# Shaping a nanobody for a PTS EIIA domain

How can a binder suit a surface where greasy leucine and methionine side chains lie among hydroxyls, acids and exposed backbone? Covering hydrocarbon generally pays, but a polar group stripped of water needs a new partner. Our nanobody meets this problem on a PTS EIIA type-2 domain-containing protein from Lactobacillus.

Target: MKIDERFEKISYTNQSNLIDQISDLIMKKEPRLSKKAILQDIDVRNKLGEGLMSSTVLSMHIQDKLVQHDMVLYINLNRSFSYSSMTLHQKFNINKLVIIVVNPEHQLDHLSKLEDFIEN

Starting nanobody: QVQLQESGGGLVQAGGSLRLSCTTSGFSISSYFMSWFRQAPGEEREFVGAISSNGDIIYYADSVKGRFTISRDNAKNTFYLQMNSLKTEDTAVYYCAAILAISTNPAEYDYWGQGTQVTVSS

Backbone model:
Amino acid sequence: MKIDERFEKISYTNQSNLIDQISDLIMKKEPRLSKKAILQDIDVRNKLGEGLMSSTVLSMHIQDKLVQHDMVLYINLNRSFSYSSMTLHQKFNINKLVIIVVNPEHQLDHLSKLEDFIEN
Amino acid sequence: QVQLQESGGGLVQAGGSLRLSCTTSGFSISSYFMSWFRQAPGEEREFVGAISSNGDIIYYADSVKGRFTISRDNAKNTFYLQMNSLKTEDTAVYYCAAILAISTNPAEYDYWGQGTQVTVSS
């Protein structure tokens, strides 16, 4: 199954508002998912590991059996936020997000635009 | 099909140097953190170091910091480990591995090489 790759811009104000905006974008494409389910999916994944992809890019994973069409959101933030890496014991200024929304029963697909997104 | 292949292992005297290479086929390393792990007999796989897809994060285990250098050449789809000032404690099978986001936990890695033996004699 080919993953749907989309680009978005988000105005960052604080972490709670950021998560609300991301949840809204996901729910527009996956209306069977509730905001509560999305928040739970993010929390579960964050306890398993961190999503730091580069010094400025952070991923978030939502794995949910209700997902019908796997997608990835490439998000540019209008300002950076400080992220403390548990692995590196360092702070990073994140200005890009990669939100991966997949059904765990689907086979993982290639993220064909990820390299260019990270580098530009 | 995805394949990772390590090379450059061998026997070296303590204080010496070796350079390991990891060449991949079936996928591009350009989007991945690439990591080295090692495993001595009777021990679990141990994180050695990692480098982000664009090289802007390079992270080493404390036991090798200052002696080992990781680099990558995405155009050649190749990932390297330069090992200097080798100690007998560095004797192990060395593995390259790939993951999208940073991790020191071998259980989280998506792709693994077959390993190459490094033996450091006193």

Every structure and binding effect here is computed rather than measured. Numbering is sequential along each chain, not by an antibody scheme, and residues are the binder's unless marked as the target's.

## 1. Positions 31, 56 and 108

What follows from S to F at position 31, D to S at 56 and E to L at 108?

Prediction: The candidate is predicted to bind far worse than the start. In CDR1, F31 adds target L111 to its contact with target L114. In CDR2, S56 still hydrogen-bonds to target S55 but loses the aspartate's packing. Position 108 remains marginal. No single mutation can be blamed.

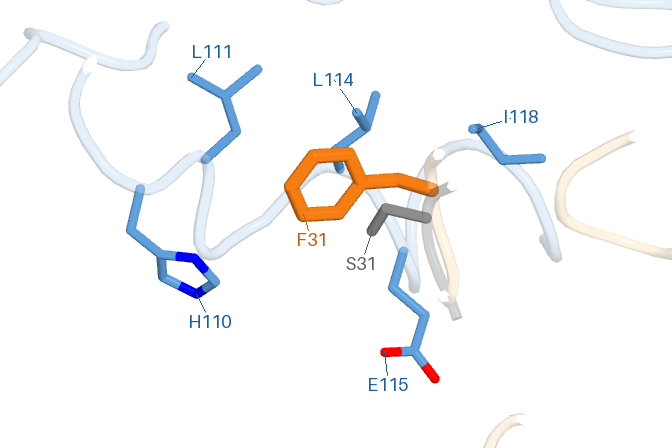
S to F at position 31 near target L111 and L114, with the old side chain gray, the new orange and target residues blue. Dashes in these pictures mark polar contacts in a single prediction; only those that persist from model to model count as bonds in the text.

## 2. Positions 54, 56 and 100

What about N to V at position 54, D to H at 56 and L to N at 100?

Prediction: Predicted binding is greatly reduced. No reliable pose emerges, so new contacts are unknown. Replacing D56, which hydrogen-bonds to target S55, may contribute.

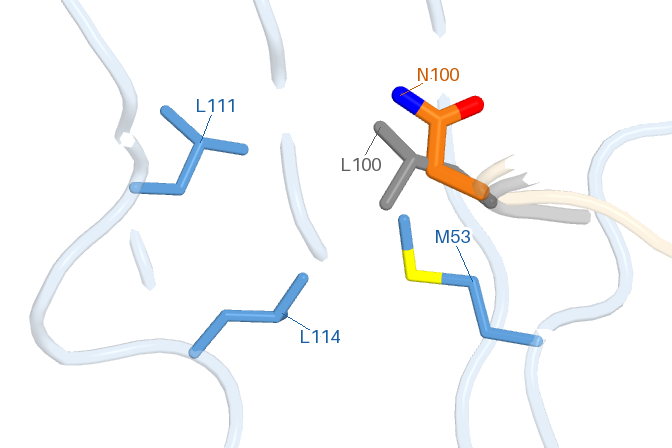
L to N at position 100, laid onto the earlier pose, with target M53, L111 and L114.

## 3. Position 56

What does D to G at position 56 do alone?

Prediction: It is computed to be strongly unfavorable. Aspartate rests against target S54 and S55 and hydrogen-bonds to the latter's backbone and side chain; glycine holds no lasting contact. The carboxylate likely anchors this polar loop.

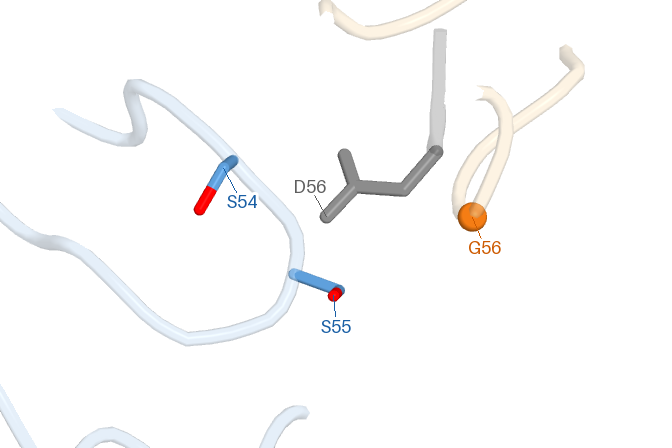
D to G at position 56, with target S54 and S55.

## 4. Positions 99, 104 and 105

How does CDR3 take I to A at position 99, T to R at 104 and N to D at 105?

Prediction: Predicted binding is reduced. R104 meets target T87 more fully than threonine does, and E108 gains a salt bridge to target R45. Positions 99 and 105 stay off the target. However, D56 loses target S54 and I102 loses target L88, which may outweigh the gains.

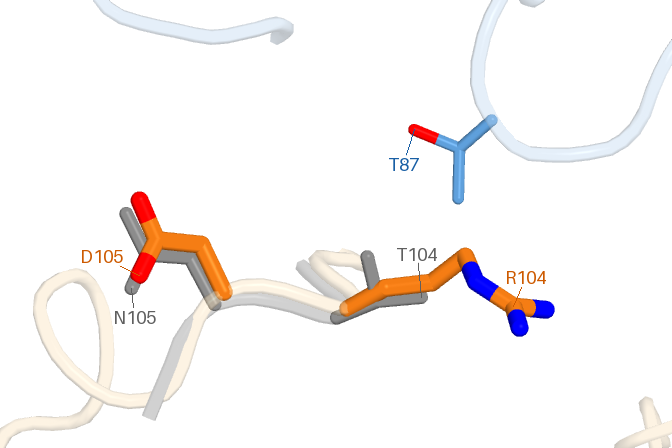
T to R at position 104 and N to D at 105, with target T87.

## 5. Position 108

And E to L at position 108 by itself?

Prediction: The candidate is predicted to bind better and becomes the running best. Glutamate only grazes target L48 and G49, whereas leucine settles against target L48, plausibly burying hydrocarbon. Candidate 1's setback therefore probably involves its other mutations.

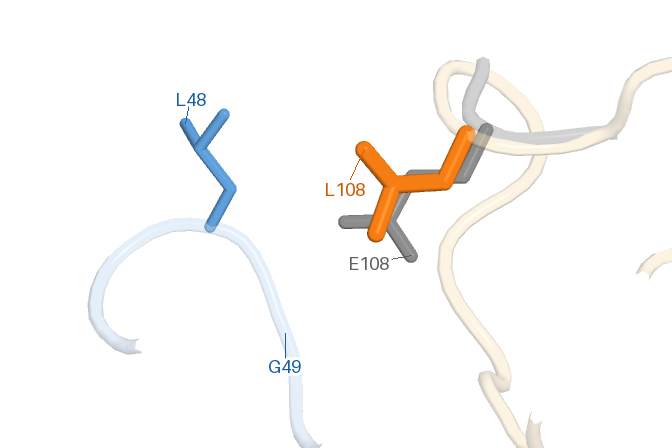
E to L at position 108, with target L48 and G49.

## 6. Positions 30, 54 and 55

What comes of S to G at position 30, N to I at 54 and G to S at 55?

Prediction: Predicted binding is improved, and all three carry forward. I54 lies against target S54, I118 and E119, where asparagine makes little contact. G30 gives up serine's hydrogen bond to target E115, and S31 trades its bond there for packing, but S28 now bonds to that glutamate. Position 55 stays uninvolved. The isoleucine's packing is a plausible, unisolated cause.

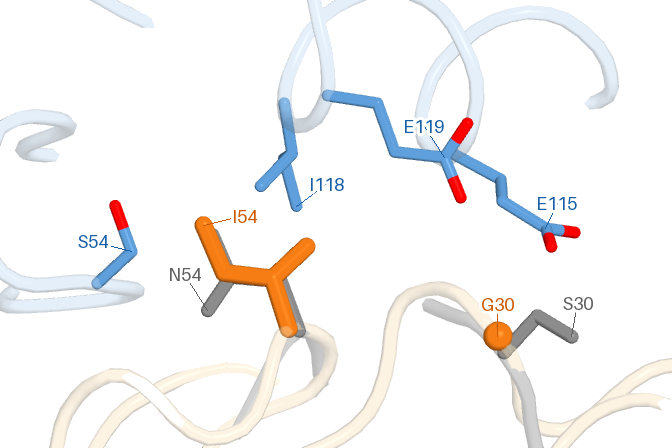
N to I at position 54 and S to G at 30, with target S54, E115, I118 and E119.

## 7. Positions 30, 53 and 100

How do G to H at position 30, S to M at 53 and L to I at 100 fare?

Prediction: The set is computed to be highly unfavorable. H30 gains a hydrogen bond to target E115, the methionine reaches target M53 and I118, and position 100 keeps target M53. Yet S28 and S31 lose contacts with target E115, so the added bulk may displace CDR1.

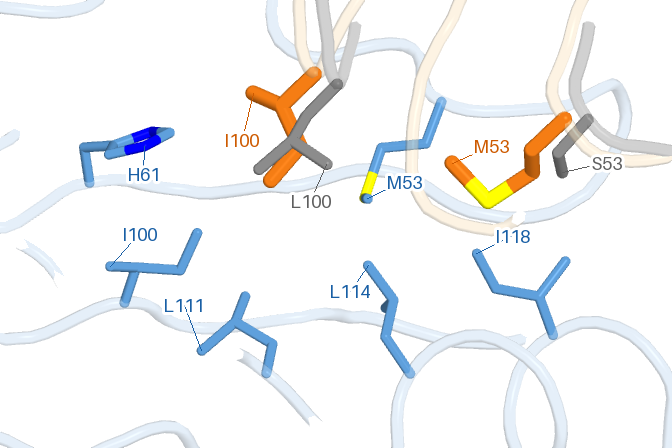
L to I at position 100 and S to M at 53, with target M53, L114 and I118.

## 8. Positions 31, 100 and 108

What happens with S to I at position 31, L to R at 100 and L to A at 108?

Prediction: This candidate is predicted to bind much worse. I31 gains target M53 and L111 but leaves target E115, R100 exchanges target M53 for target H61, and A108 scarcely reaches target L48. Lost leucine packing and a charge near hydrophobic residues could both cost.

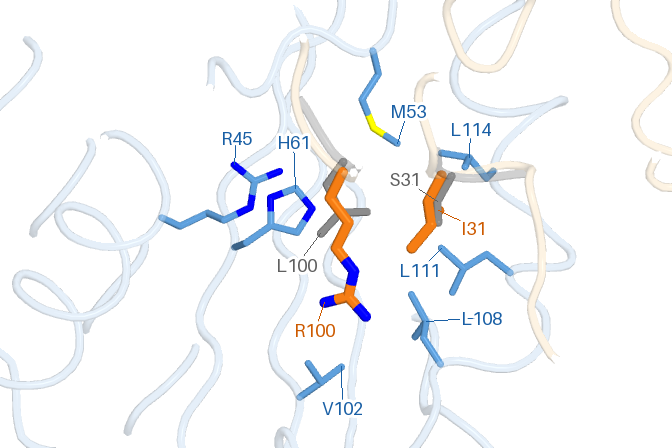
S to I at position 31 and L to R at 100, the old binder laid onto the new pose, with target M53, H61, L111 and L114.

## 9. Positions 56, 57 and 59

How does CDR2 respond to D to H at position 56, I to L at 57 and Y to L at 59?

Prediction: Predicted binding is sharply reduced. H56 loses the hydrogen bonds to target S55, L57 loses target L52 and S55, and L59 lacks tyrosine's bond to the target T87 backbone. Each loss may contribute.

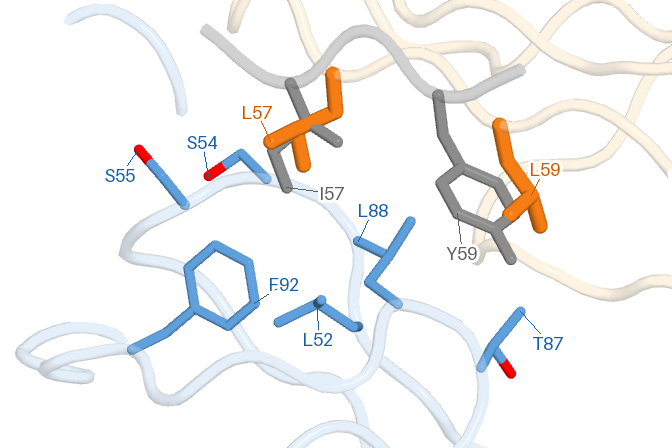
I to L at position 57 and Y to L at 59, with target L52, T87, L88 and F92.

## 10. Positions 33, 57 and 104

What of F to M at position 33, I to G at 57 and T to D at 104?

Prediction: The combination is computed to be very unfavorable, and its placement is uncertain. In the running best, F33 meets target M53 while I57 nestles among target L52, L88 and F92, a space glycine presumably cannot fill.

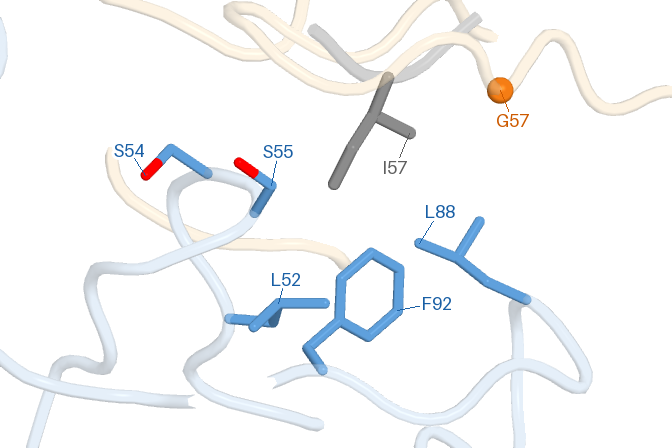
I to G at position 57, with target L52, L88 and F92.

## 11. Positions 28, 56 and 102

Where do S to N at position 28, D to T at 56 and I to M at 102 lead?

Prediction: The candidate is predicted to bind far worse, with no trustworthy pose. The replaced residues hydrogen-bond to target E115, S55 and L52, respectively. Candidate 3 suggests that losing D56 could suffice.

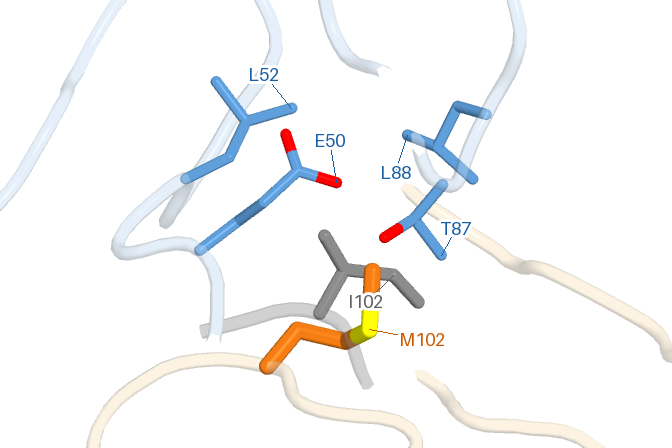
I to M at position 102, with target E50, L52, T87 and L88.

## 12. Positions 29, 99 and 102

What follows from I to M at position 29, I to V at 99 and I to L at 102?

Prediction: The set is computed to be favorable and joins the running best. L102 keeps the backbone hydrogen bond with target L52 while trading contact with target E50 for target L88, perhaps a better hydrophobic match. Positions 29 and 99 make no steady target contact, but packing shifts elsewhere, so indirect contributions remain possible.

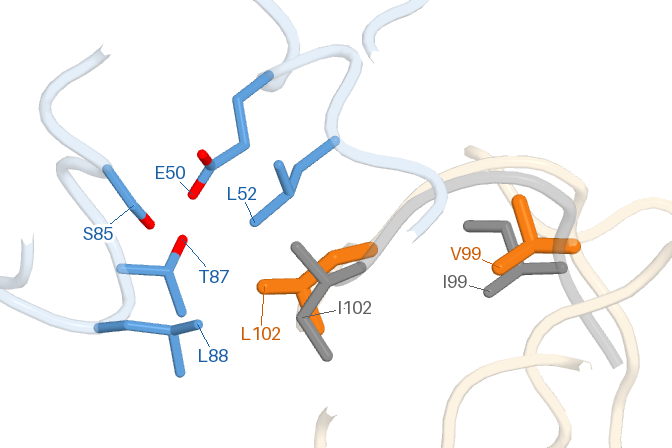
I to L at position 102 and I to V at 99, with target E50, L52, T87 and L88.

## 13. Position 104

What does T to V at position 104 do?

Prediction: Predicted binding is essentially unchanged, and threonine stays. Either residue merely brushes target T87, suggesting that the binder's hydroxyl matters little here.

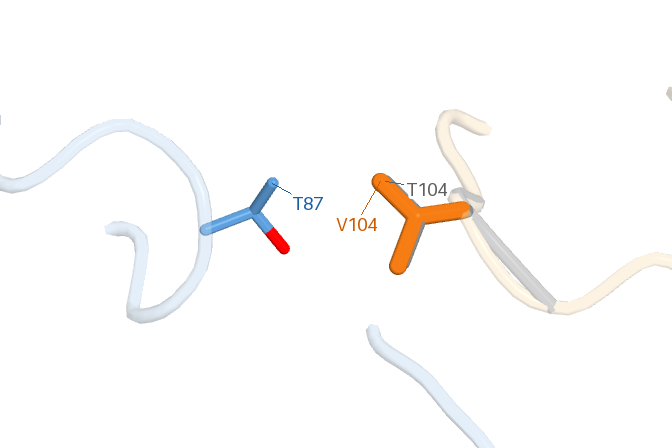
T to V at position 104, with target T87.

## 14. Position 30

And G to M at position 30?

Prediction: The candidate is predicted to bind worse. Methionine lies against target E115, which glycine hardly reaches. The contacts do not explain the decline.

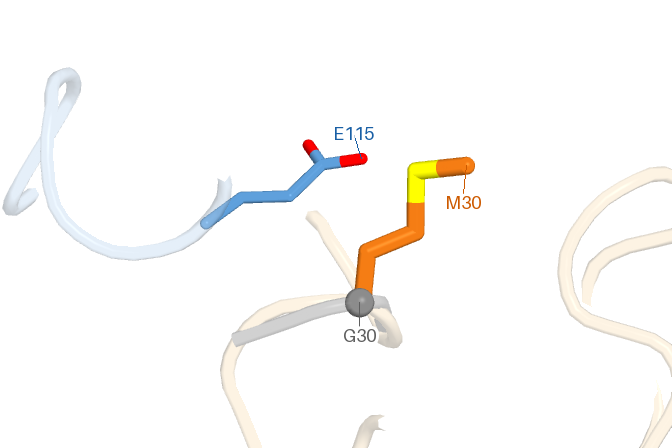
G to M at position 30, with target E115.

## 15. Positions 27, 31 and 54

How do F to P at position 27, S to K at 31 and I to T at 54 fare?

Prediction: Predicted binding is greatly reduced. P27 loses a faint contact with target H110. K31 touches target E115 without a salt bridge, forfeiting serine's bond to its backbone. T54 leaves target S54 and I118 for target E119. Any of these could matter.

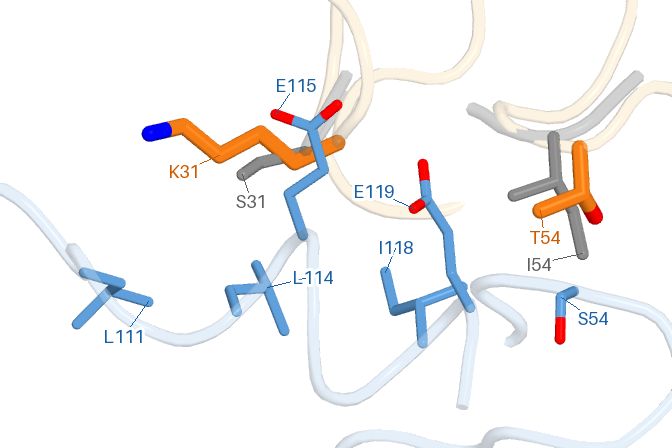
S to K at position 31 and I to T at 54, with target S54, E115, I118 and E119.

## What this target wants

Candidate 12 is the overall best, predicted to bind far better than the start. It carries M29, G30, I54, S55, V99, L102 and L108.

Final nanobody: QVQLQESGGGLVQAGGSLRLSCTTSGFSMGSYFMSWFRQAPGEEREFVGAISSISDIIYYADSVKGRFTISRDNAKNTFYLQMNSLKTEDTAVYYCAAVLALSTNPALYDYWGQGTQVTVSS

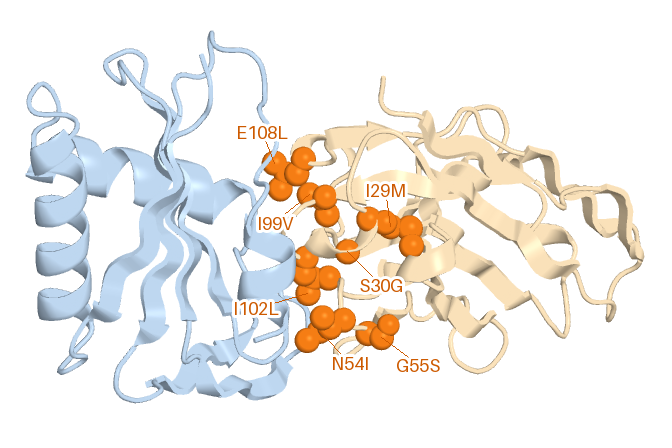
The final complex, with the target pale blue, the binder pale orange and side chains that differ from the start as orange spheres.

The predictions favor polar anchors amid hydrophobic packing. D56 hydrogen-bonds to target S55, while the small S28 and S31 bond to target E115. I57, aromatic Y59 and L102 gather around target L88, and F33 covers target M53. Aliphatic side chains appear to suit position 54, against target I118, and position 108, against target L48; only the latter's benefit is isolated.

The predictions disfavor replacing D56 or adding bulk at position 30. Larger residues at 31, substitutions at 57 and polar residues at 100 also look best avoided, though that evidence comes only from combined mutations.